Side-chain changes in a minibinder against a Planctomycetia protein

The starting design was an 87-residue minibinder of strands and helices that had no well-defined position on its target. That target was the site-specific DNA-methyltransferase (cytosine-specific)-transcriptional regulator from Planctomycetia, represented by a sequence that may be a single domain.

Target sequence: MVGKLDGMLRVGEAAEYLSVTSETLRNWDRSGRLVPTRHPVTGYRYYRQEDLDAFLAAIVAKREHE

Starting binder sequence: ELLFALNIYDANGNPIIDIVGVLTKEEIKKVLEEHSDILEVFKKLKESGEVEYFKDEDGVERVAFNYKGETLRMEVSAVERVLKLLQ

In silico complex, binder last:
């Protein structure tokens, strides 16, 4: 019954995907920079891969103008 | 350029090292050199087996080690990245 949000990554999986840490993702959630979807029953953090890709692209674009 | 994160925190969850950003390899090396004291202690303790692995409430694996009498914690996924960069 685990993993019912199809195509979404749990916080640990999202951290591995971005090569960051779950603590980084929790900080970004608290600051409103990257807000997860919450499981409606458990409240656990889930991330859509397209949202992760878009966030990474935005960070990279901001860096590249230096 | 790589998205890079290094988070080391104490037993209460206070950040000791809290770094995240898109960095060049040279910038990552500078960051690791700036924190080499803690990282070299961790490397030695890991090699000797003097670290503790555990899972948090979200099932994320973490590792704890002693630095100057304090218990510090780091995520297991970050361990391999840090050790490769210290080679």
């Amino acid at each position: 019954m685990v993993g019912k949000l199809d195509g979404m990554l749990r916080v640990g999986e999202a951290a591995e995907y971005l090569s960051v840490t779950s603590e980084t993702l929790r900080n970004w959630d608290r600051s409103g920079r990257l807000v997860p979807t919450r499981h409606p029953v458990t409240g656990y953090r889930y991330y859509r891969q397209e949202d992760l890709d878009a966030f990474l692209a935005a960070i990279v674009a901001k860096r590249e103008h230096e | 350029e790589l998205l890079f994160a290094l988070n080391i925190y104490d037993a209460n969850g206070n950040p000791i090292i809290d770094i995240v950003g898109v960095l060049t390899k040279e910038e990552i090396k500078k960051v690791l050199e700036e924190h080499s004291d803690i990282l070299e202690v961790f490397k030695k303790l890991k090699e000797s087996g003097e670290v503790e692995y555990f899972k948090d409430e979200d099932g994320v694996e973490r590792v704890a080690f002693n630095y100057k009498g304090e218990t510090l914690r780091m995520e297991v996924s970050a361990v391999e990245r840090v050790l490769k960069l210290l080679q």

All structures and outcomes were computed rather than measured, with each effect judged by comparing modelled interfaces. Every mutant was made from, and compared with, the best design so far, called the template.

The first mutant, N7D/E75D/E80K, was more likely to bind, by the model, and became the template. The binder now took up a defined position. D7, on its first strand, hydrogen-bonded to target T21 and T24, while D75, on its fifth strand, lay against target T21 and hydrogen-bonded to the backbone and side chain of target S22. Aspartate suits the start of a helix like this one, where backbone amides and hydroxyls offer hydrogen bond donors. K80, in the binder's second helix, made no lasting contact, although its contribution was not tested separately.

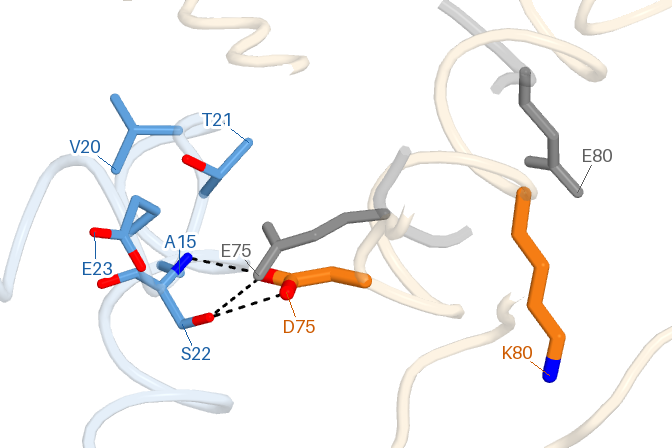
E75D and E80K are shown with target T21, S22 and E23, with old side chains in gray, new ones in orange and target residues in blue. Each close-up shows one of several predicted models, with close polar atoms joined by dashes; the discussion ignores those that don't recur across predictions.

F4Y/E57R/D58S was computed to be strongly unfavorable, leaving the binder without a reliable placement. In the template, binder F4 only grazed the target, but loop residues E57 and D58 formed salt bridges with target R45, and D58 also paired with target R26. Reversing one charge and removing the other probably spoiled the match to these arginines.

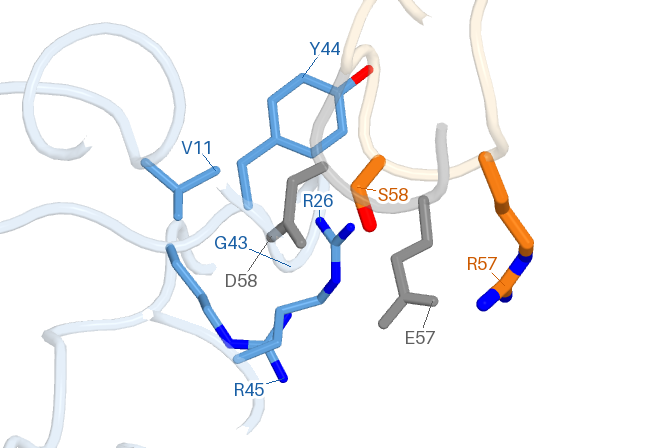
D58S and E57R are overlaid on the template's pose near target R26, Y44 and R45.

With R81V, predicted affinity was lower. From the binder's second helix, R81 had rested against target S19 and hydrogen-bonded to the backbone of target V20. Valine has neither the reach nor a side-chain donor for that bond, which may explain why the complex became uncertain.

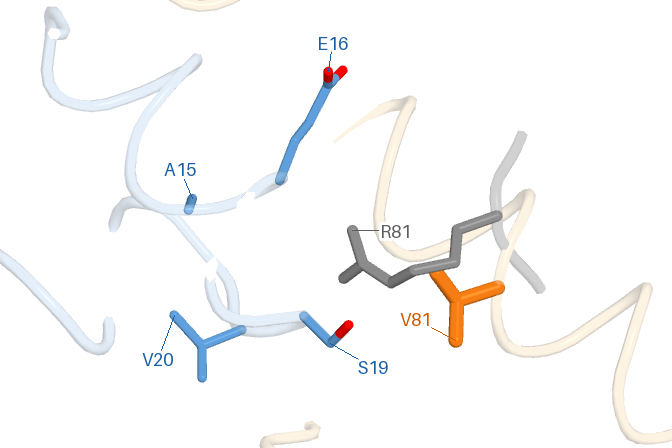
R81V is shown beside target E16, S19 and V20.

The mutant E57A/V60I/D75L was much less likely to bind, by the model, and had no settled position. It removed the loop charge that paired with target R45, enlarged a fourth-strand residue lying against target G12 and S22, and replaced the aspartate bonded to target S22 with a hydrocarbon side chain. Any of these could have contributed.

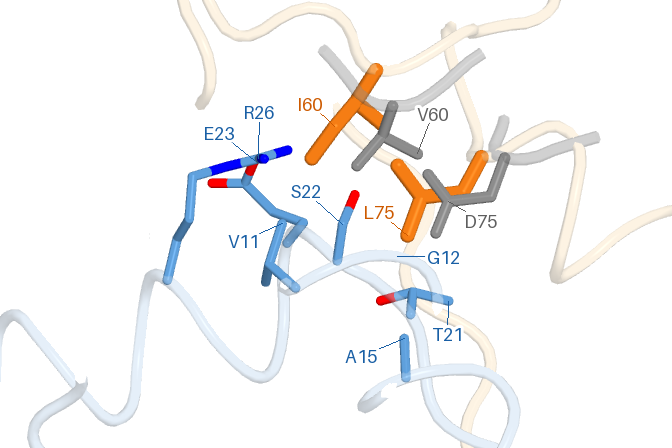
D75L and V60I are overlaid on the template's pose near target G12, T21 and S22.

D75N alone gave a much lower predicted affinity, and the defined pose disappeared. Asparagine is nearly the same size as aspartate but is neutral, with a donor in place of one acceptor oxygen. The hydrogen bonds to target S22 therefore seemed to depend on a charged carboxylate, as is common at the amino end of a helix.

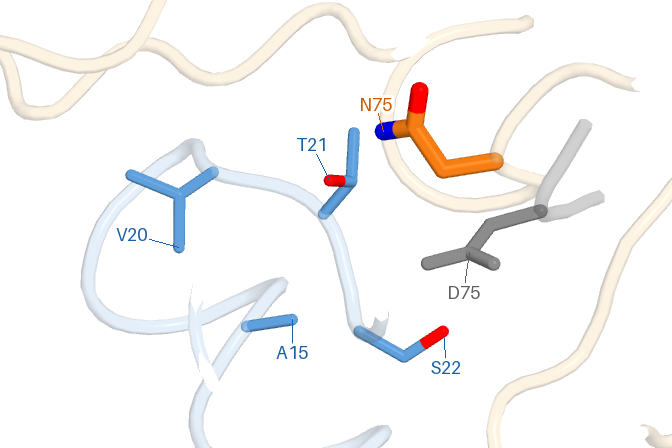
D75N is superimposed on the template's pose beside target T21 and S22.

Next came D58E, which was computed to be favorable and was carried forward. The longer loop side chain preserved the salt bridges with target R26 and R45 and now lay against target V11 and Y44, where aspartate had met V11 and R45. Binder E57 traded its salt bridge for a backbone hydrogen bond to target Y44, and binder R62 engaged target S22 and E23, although binder V60 and D75 lost some packing. The extra methylene apparently let the loop sit better while keeping its charge partners.

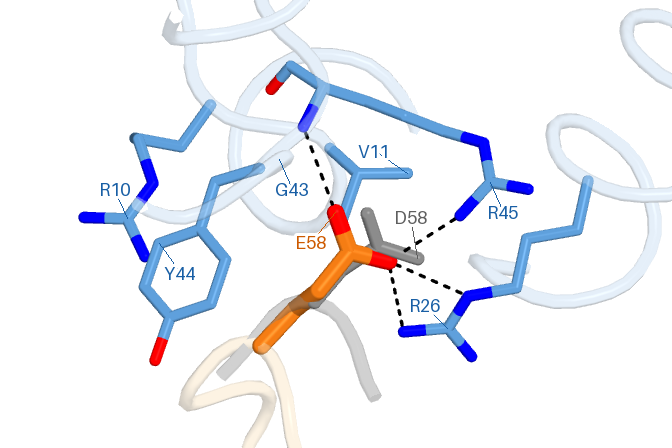
D58E is shown among target V11, R26, Y44 and R45.

For D7N/E58D/R81K, predicted affinity was far lower, and no dependable pose emerged. The changes neutralized the aspartate bonded to target T21 and T24, shortened the loop glutamate again, and replaced the arginine bonded to the backbone of target S19 and V20. An earlier template had held its position with D58, so that reversal alone was unlikely to explain the lost pose.

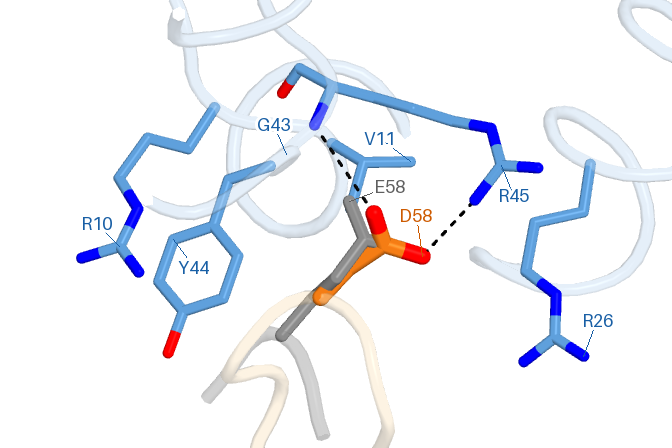
E58D is shown with target R10, R26, Y44 and R45.

L23Q left predicted affinity about the same and was not kept. Leucine and glutamine at this second-strand position both merely brushed target R63, so polarity seemed to matter little there. Added packing by binder L3 and D75 brought no clear benefit.

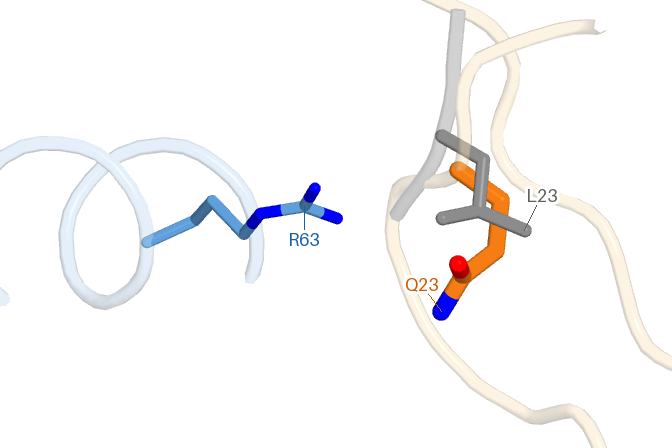
L23Q is shown next to target R63.

The change D56E was computed to be highly unfavorable. D56, on the binder's third strand, had formed a salt bridge with target R26, whereas the mutant could not be placed with confidence. Since the charge was unchanged, the likely cause was geometry. The same lengthening had helped at binder position 58, so the two acids were not interchangeable at either site.

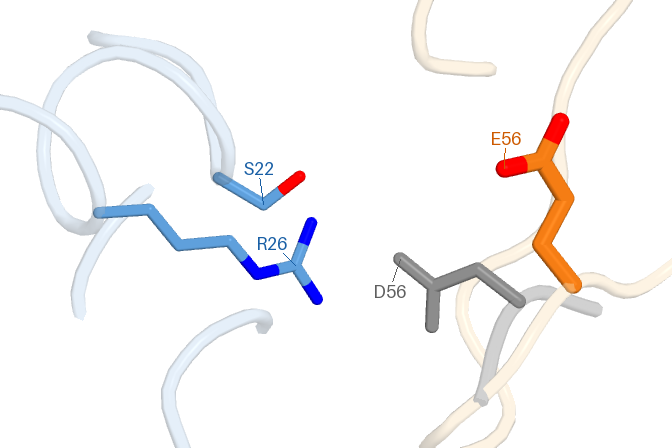
D56E is overlaid on the template's pose near target S22 and R26.

D18Q made the binder more likely to bind, by the model, and joined the template. On the second strand, aspartate had made no persistent contact, and glutamine only skimmed target E23 and N27. Binder L3 gained packing against target W28, while binder D7 lost its hydrogen bond to target T24 and binder R62 its salt bridge. Removing a negative charge near target E23 may have helped, but the contacts gave no clear explanation.

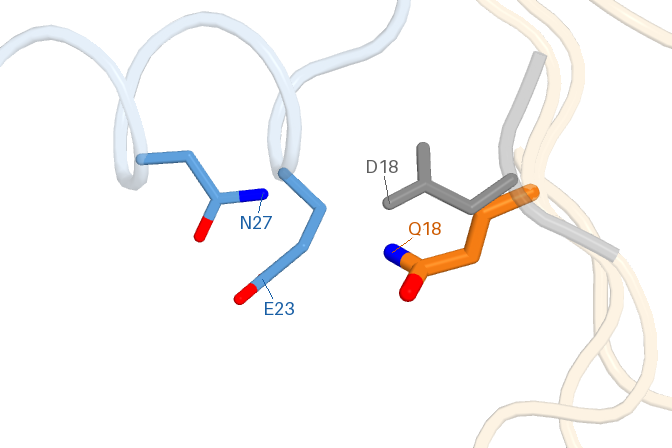
D18Q is shown with target E23 and N27.

Q18D/E58D/S77K sharply lowered predicted affinity and left the binder's position unresolved. Its reversals at 18 and 58 recreated the first mutant, which had a defined pose, so the loss of that pose pointed to S77K. Binder S77 had sat against target E16, and lysine may have been too large for the space despite its complementary charge.

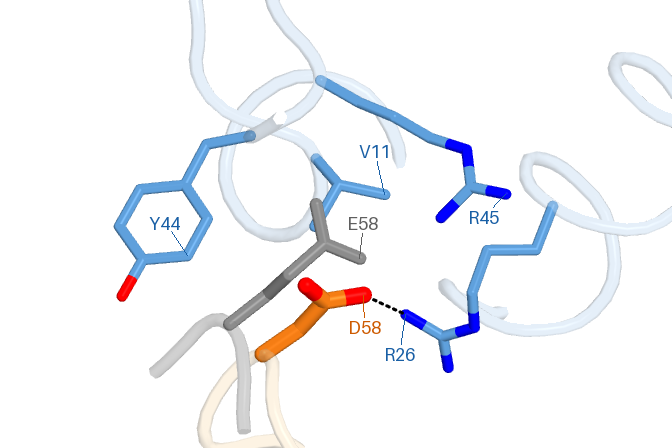
E58D is shown near target V11, R26, Y44 and R45.

The tryptophan mutant L3W/L23W/R81W was less likely to bind, by the model. Binder W3 covered the same hydrophobic patch as leucine, formed by target L18, V20, W28 and L56, and also reached target I59 and bonded to the backbone of L18. Binder W23 stayed peripheral, W81 lacked the arginine's hydrogen bonds to the target backbone, and binder D7 shifted from target T21 to T24. The added bulk apparently did not make up for the polar contacts it displaced.

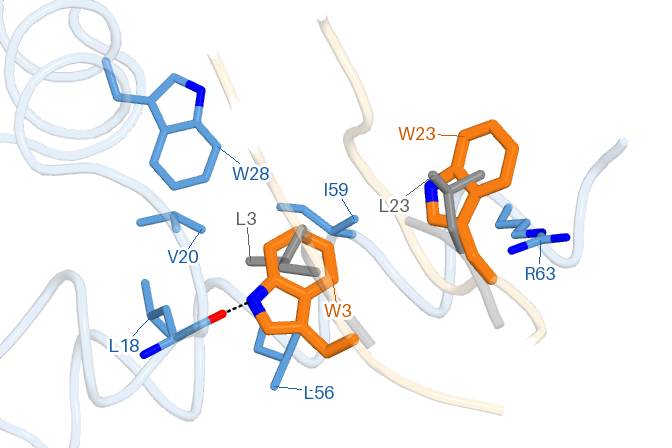
L3W and L23W are shown with target L18, W28, L56, I59 and R63.

With I19V/K46F/R62K, predicted affinity was higher, and all three changes were retained. Binder positions 19 and 46 had no stable contact before or after. On the fourth strand, K62 remained near the like-charged target R26 but hydrogen-bonded to target S22 and formed a salt bridge with target E23. Binder E1 also paired with target R63 and D7 regained target T24, while hydrogen bonds to the backbone of target S19 were lost. Lysine was a plausible contributor, though it was never tested alone.

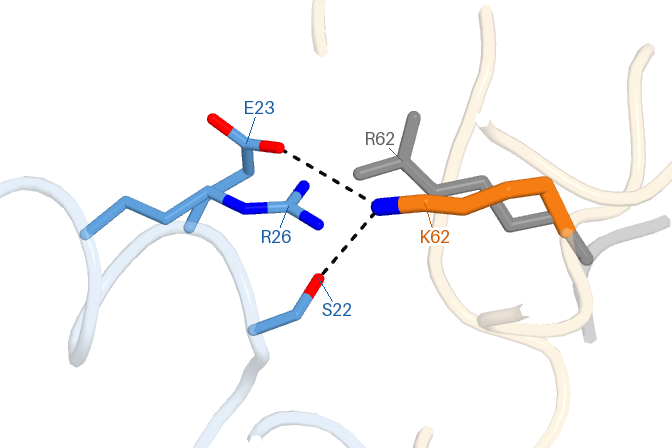
R62K is shown among target S22, E23 and R26.

L86M was computed to be roughly neutral, and the template stayed as it was. Neither side chain, near the end of the binder's second helix, engaged the target consistently.

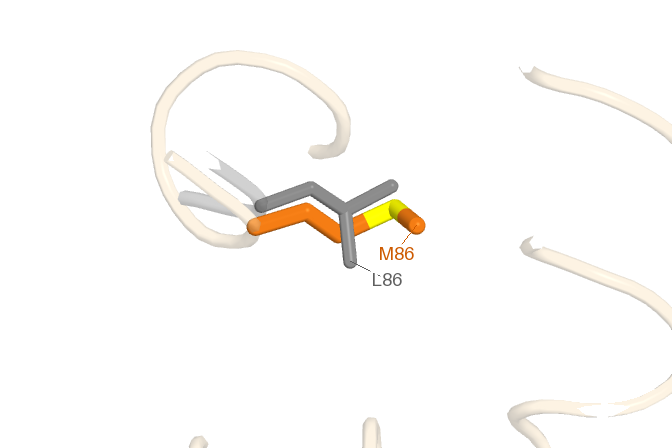
L86M is shown with no target residue close enough to draw.

E58D on its own was much less likely to bind, by the model. Aspartate kept the salt bridges with target R26 and R45, and its backbone bonded to target R10. However, the packing against target Y44 vanished, as did the backbone hydrogen bond from binder E57 to that tyrosine. This suggested that glutamate's advantage lay in seating the loop against Y44.

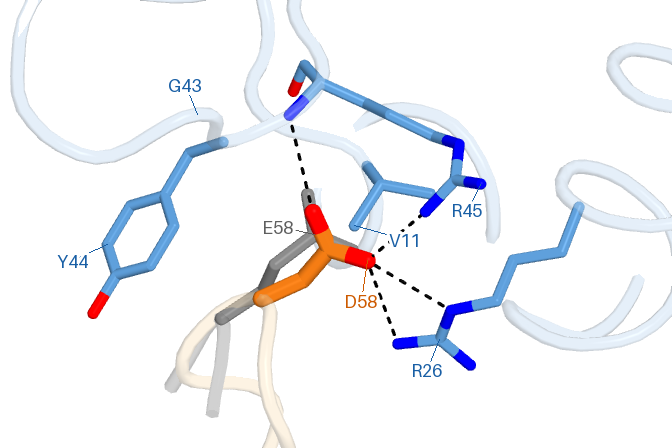
E58D is shown beside target R26, G43, Y44 and R45.

The pair E57N/V60A was computed to be unfavorable. Binder N57 kept the bond to target Y44, as expected for a contact made through its backbone. Binder V60 had packed against target S22, whereas alanine only grazed that residue and target V11, G12 and R26. Looser packing or the lost loop charge could have outweighed the new contacts made by binder D75, S77 and R81.

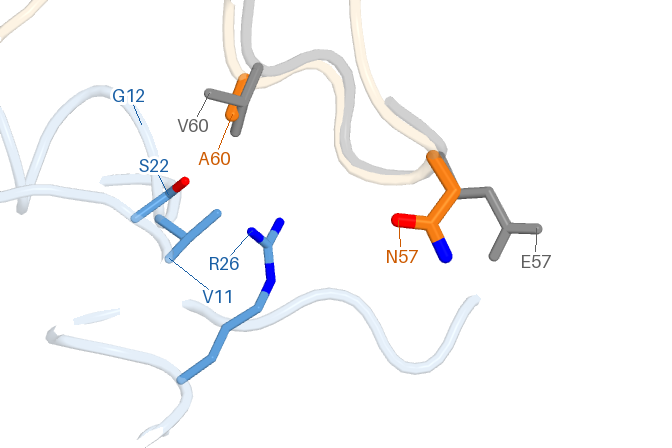
V60A and E57N are shown with target V11, G12, S22 and R26.

For E27S/E58A/K62H, predicted affinity was much lower, and the binder shifted on the target. In its first helix, S27 offered a hydrogen bond to target R63 in place of a salt bridge, while A58 and H62 made no sustained contact. Each change removed a charge pair, and new contacts between binder L2 and L3 and target L18 and S19 seemingly could not compensate.

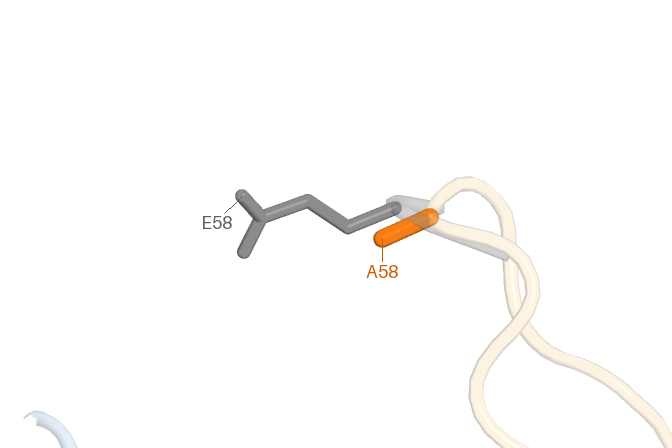
E58A is shown with the previous binder overlaid on the new pose and no target residue close enough to draw.

A5S/V20A/E52I was computed to be favorable and became the template. On the first strand, S5 kept alanine's packing against target V20 and added hydrogen bonds to target T24 and the backbone of target T21. Binder A20 still met target T24 but no longer reached W28, and binder position 52 made no steady contact in either form. A small hydroxyl group plausibly suited this polar spot, offsetting the loss of binder R81's bond to the target backbone, but the changes were not separated.

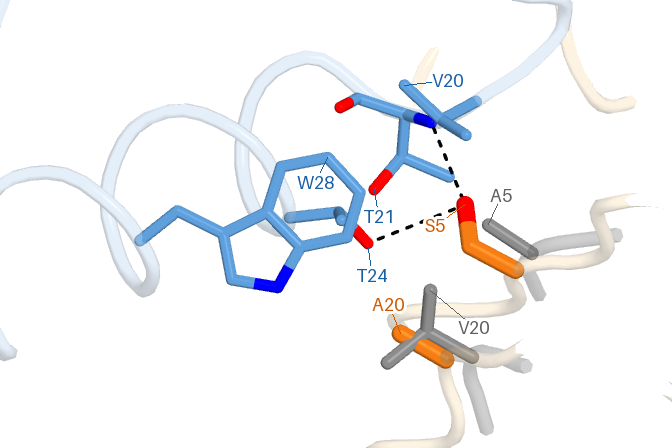
Binder changes A5S and V20A are shown with target V20, T21, T24 and W28.

E1S/Y9M gave a higher predicted affinity and was carried forward. Serine at the binder's amino terminus gave up the salt bridge with target R63, and M9, on the first strand, lay against target E23 as tyrosine had. Binder R81 recovered its bond to the backbone of target V20, and binder D75 was no longer close to the like-charged target E23. The contacts of the changed residues did not explain the gain, which may have been indirect.

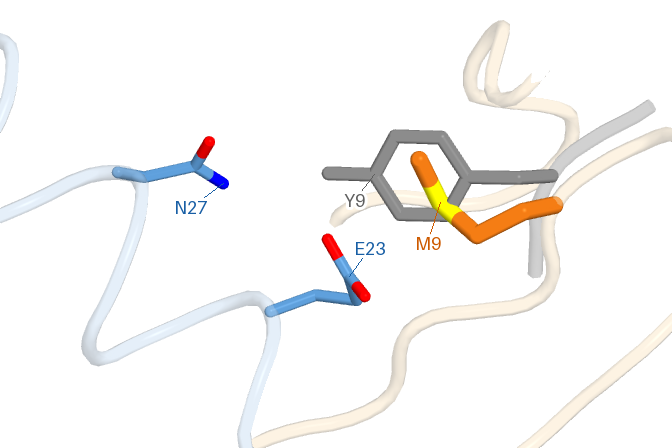
Y9M is shown beside target E23 and N27.

This mutant was the best design overall, with a confidently modelled interface and a predicted affinity far above that of the start. It carried E1S/A5S/N7D/Y9M/D18Q/I19V/V20A/K46F/E52I/D58E/R62K/E75D/E80K.

Final binder sequence: SLLFSLDIMDANGNPIIQVAGVLTKEEIKKVLEEHSDILEVFKKLFESGEVIYFKDEEGVEKVAFNYKGETLRMDVSAVKRVLKLLQ

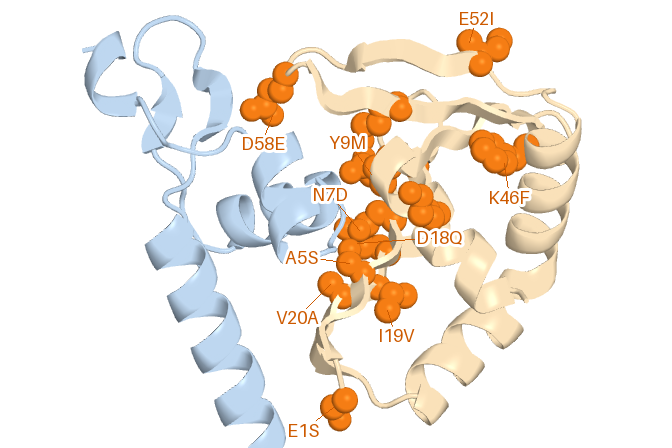
The whole final complex is shown with the target in pale blue, the binder in pale orange and side chains that differ from the start as orange spheres.

For this target, the predictions favored acids of particular lengths at particular sites. Single changes supported aspartate at binder position 56 against target R26, glutamate at 58 against target R26, Y44 and R45, and aspartate at 75 against the helix beginning at target S22. They also supported arginine at binder position 81, reaching the backbone of target V20. Evidence from combined changes favored binder S5 and D7 as hydrogen bond partners for target T21 and T24, and binder V60 and K62 beside target S22 and E23. In the final model, binder L3 and V22 supplied nonpolar contact across target V20, W28, L56, I59 and V60, and binder E27 paired with target R63.

The predictions argued against lengthening binder D56, shortening E58, neutralizing D75 or giving up the hydrogen bonding of R81. Less directly, they disfavored lysine at position 77 and the addition of several tryptophans together. Overall, they favored a binder that met the target's arginines and exposed helix end with precisely placed carboxylates, and its hydrophobic patch with aliphatic side chains of moderate size.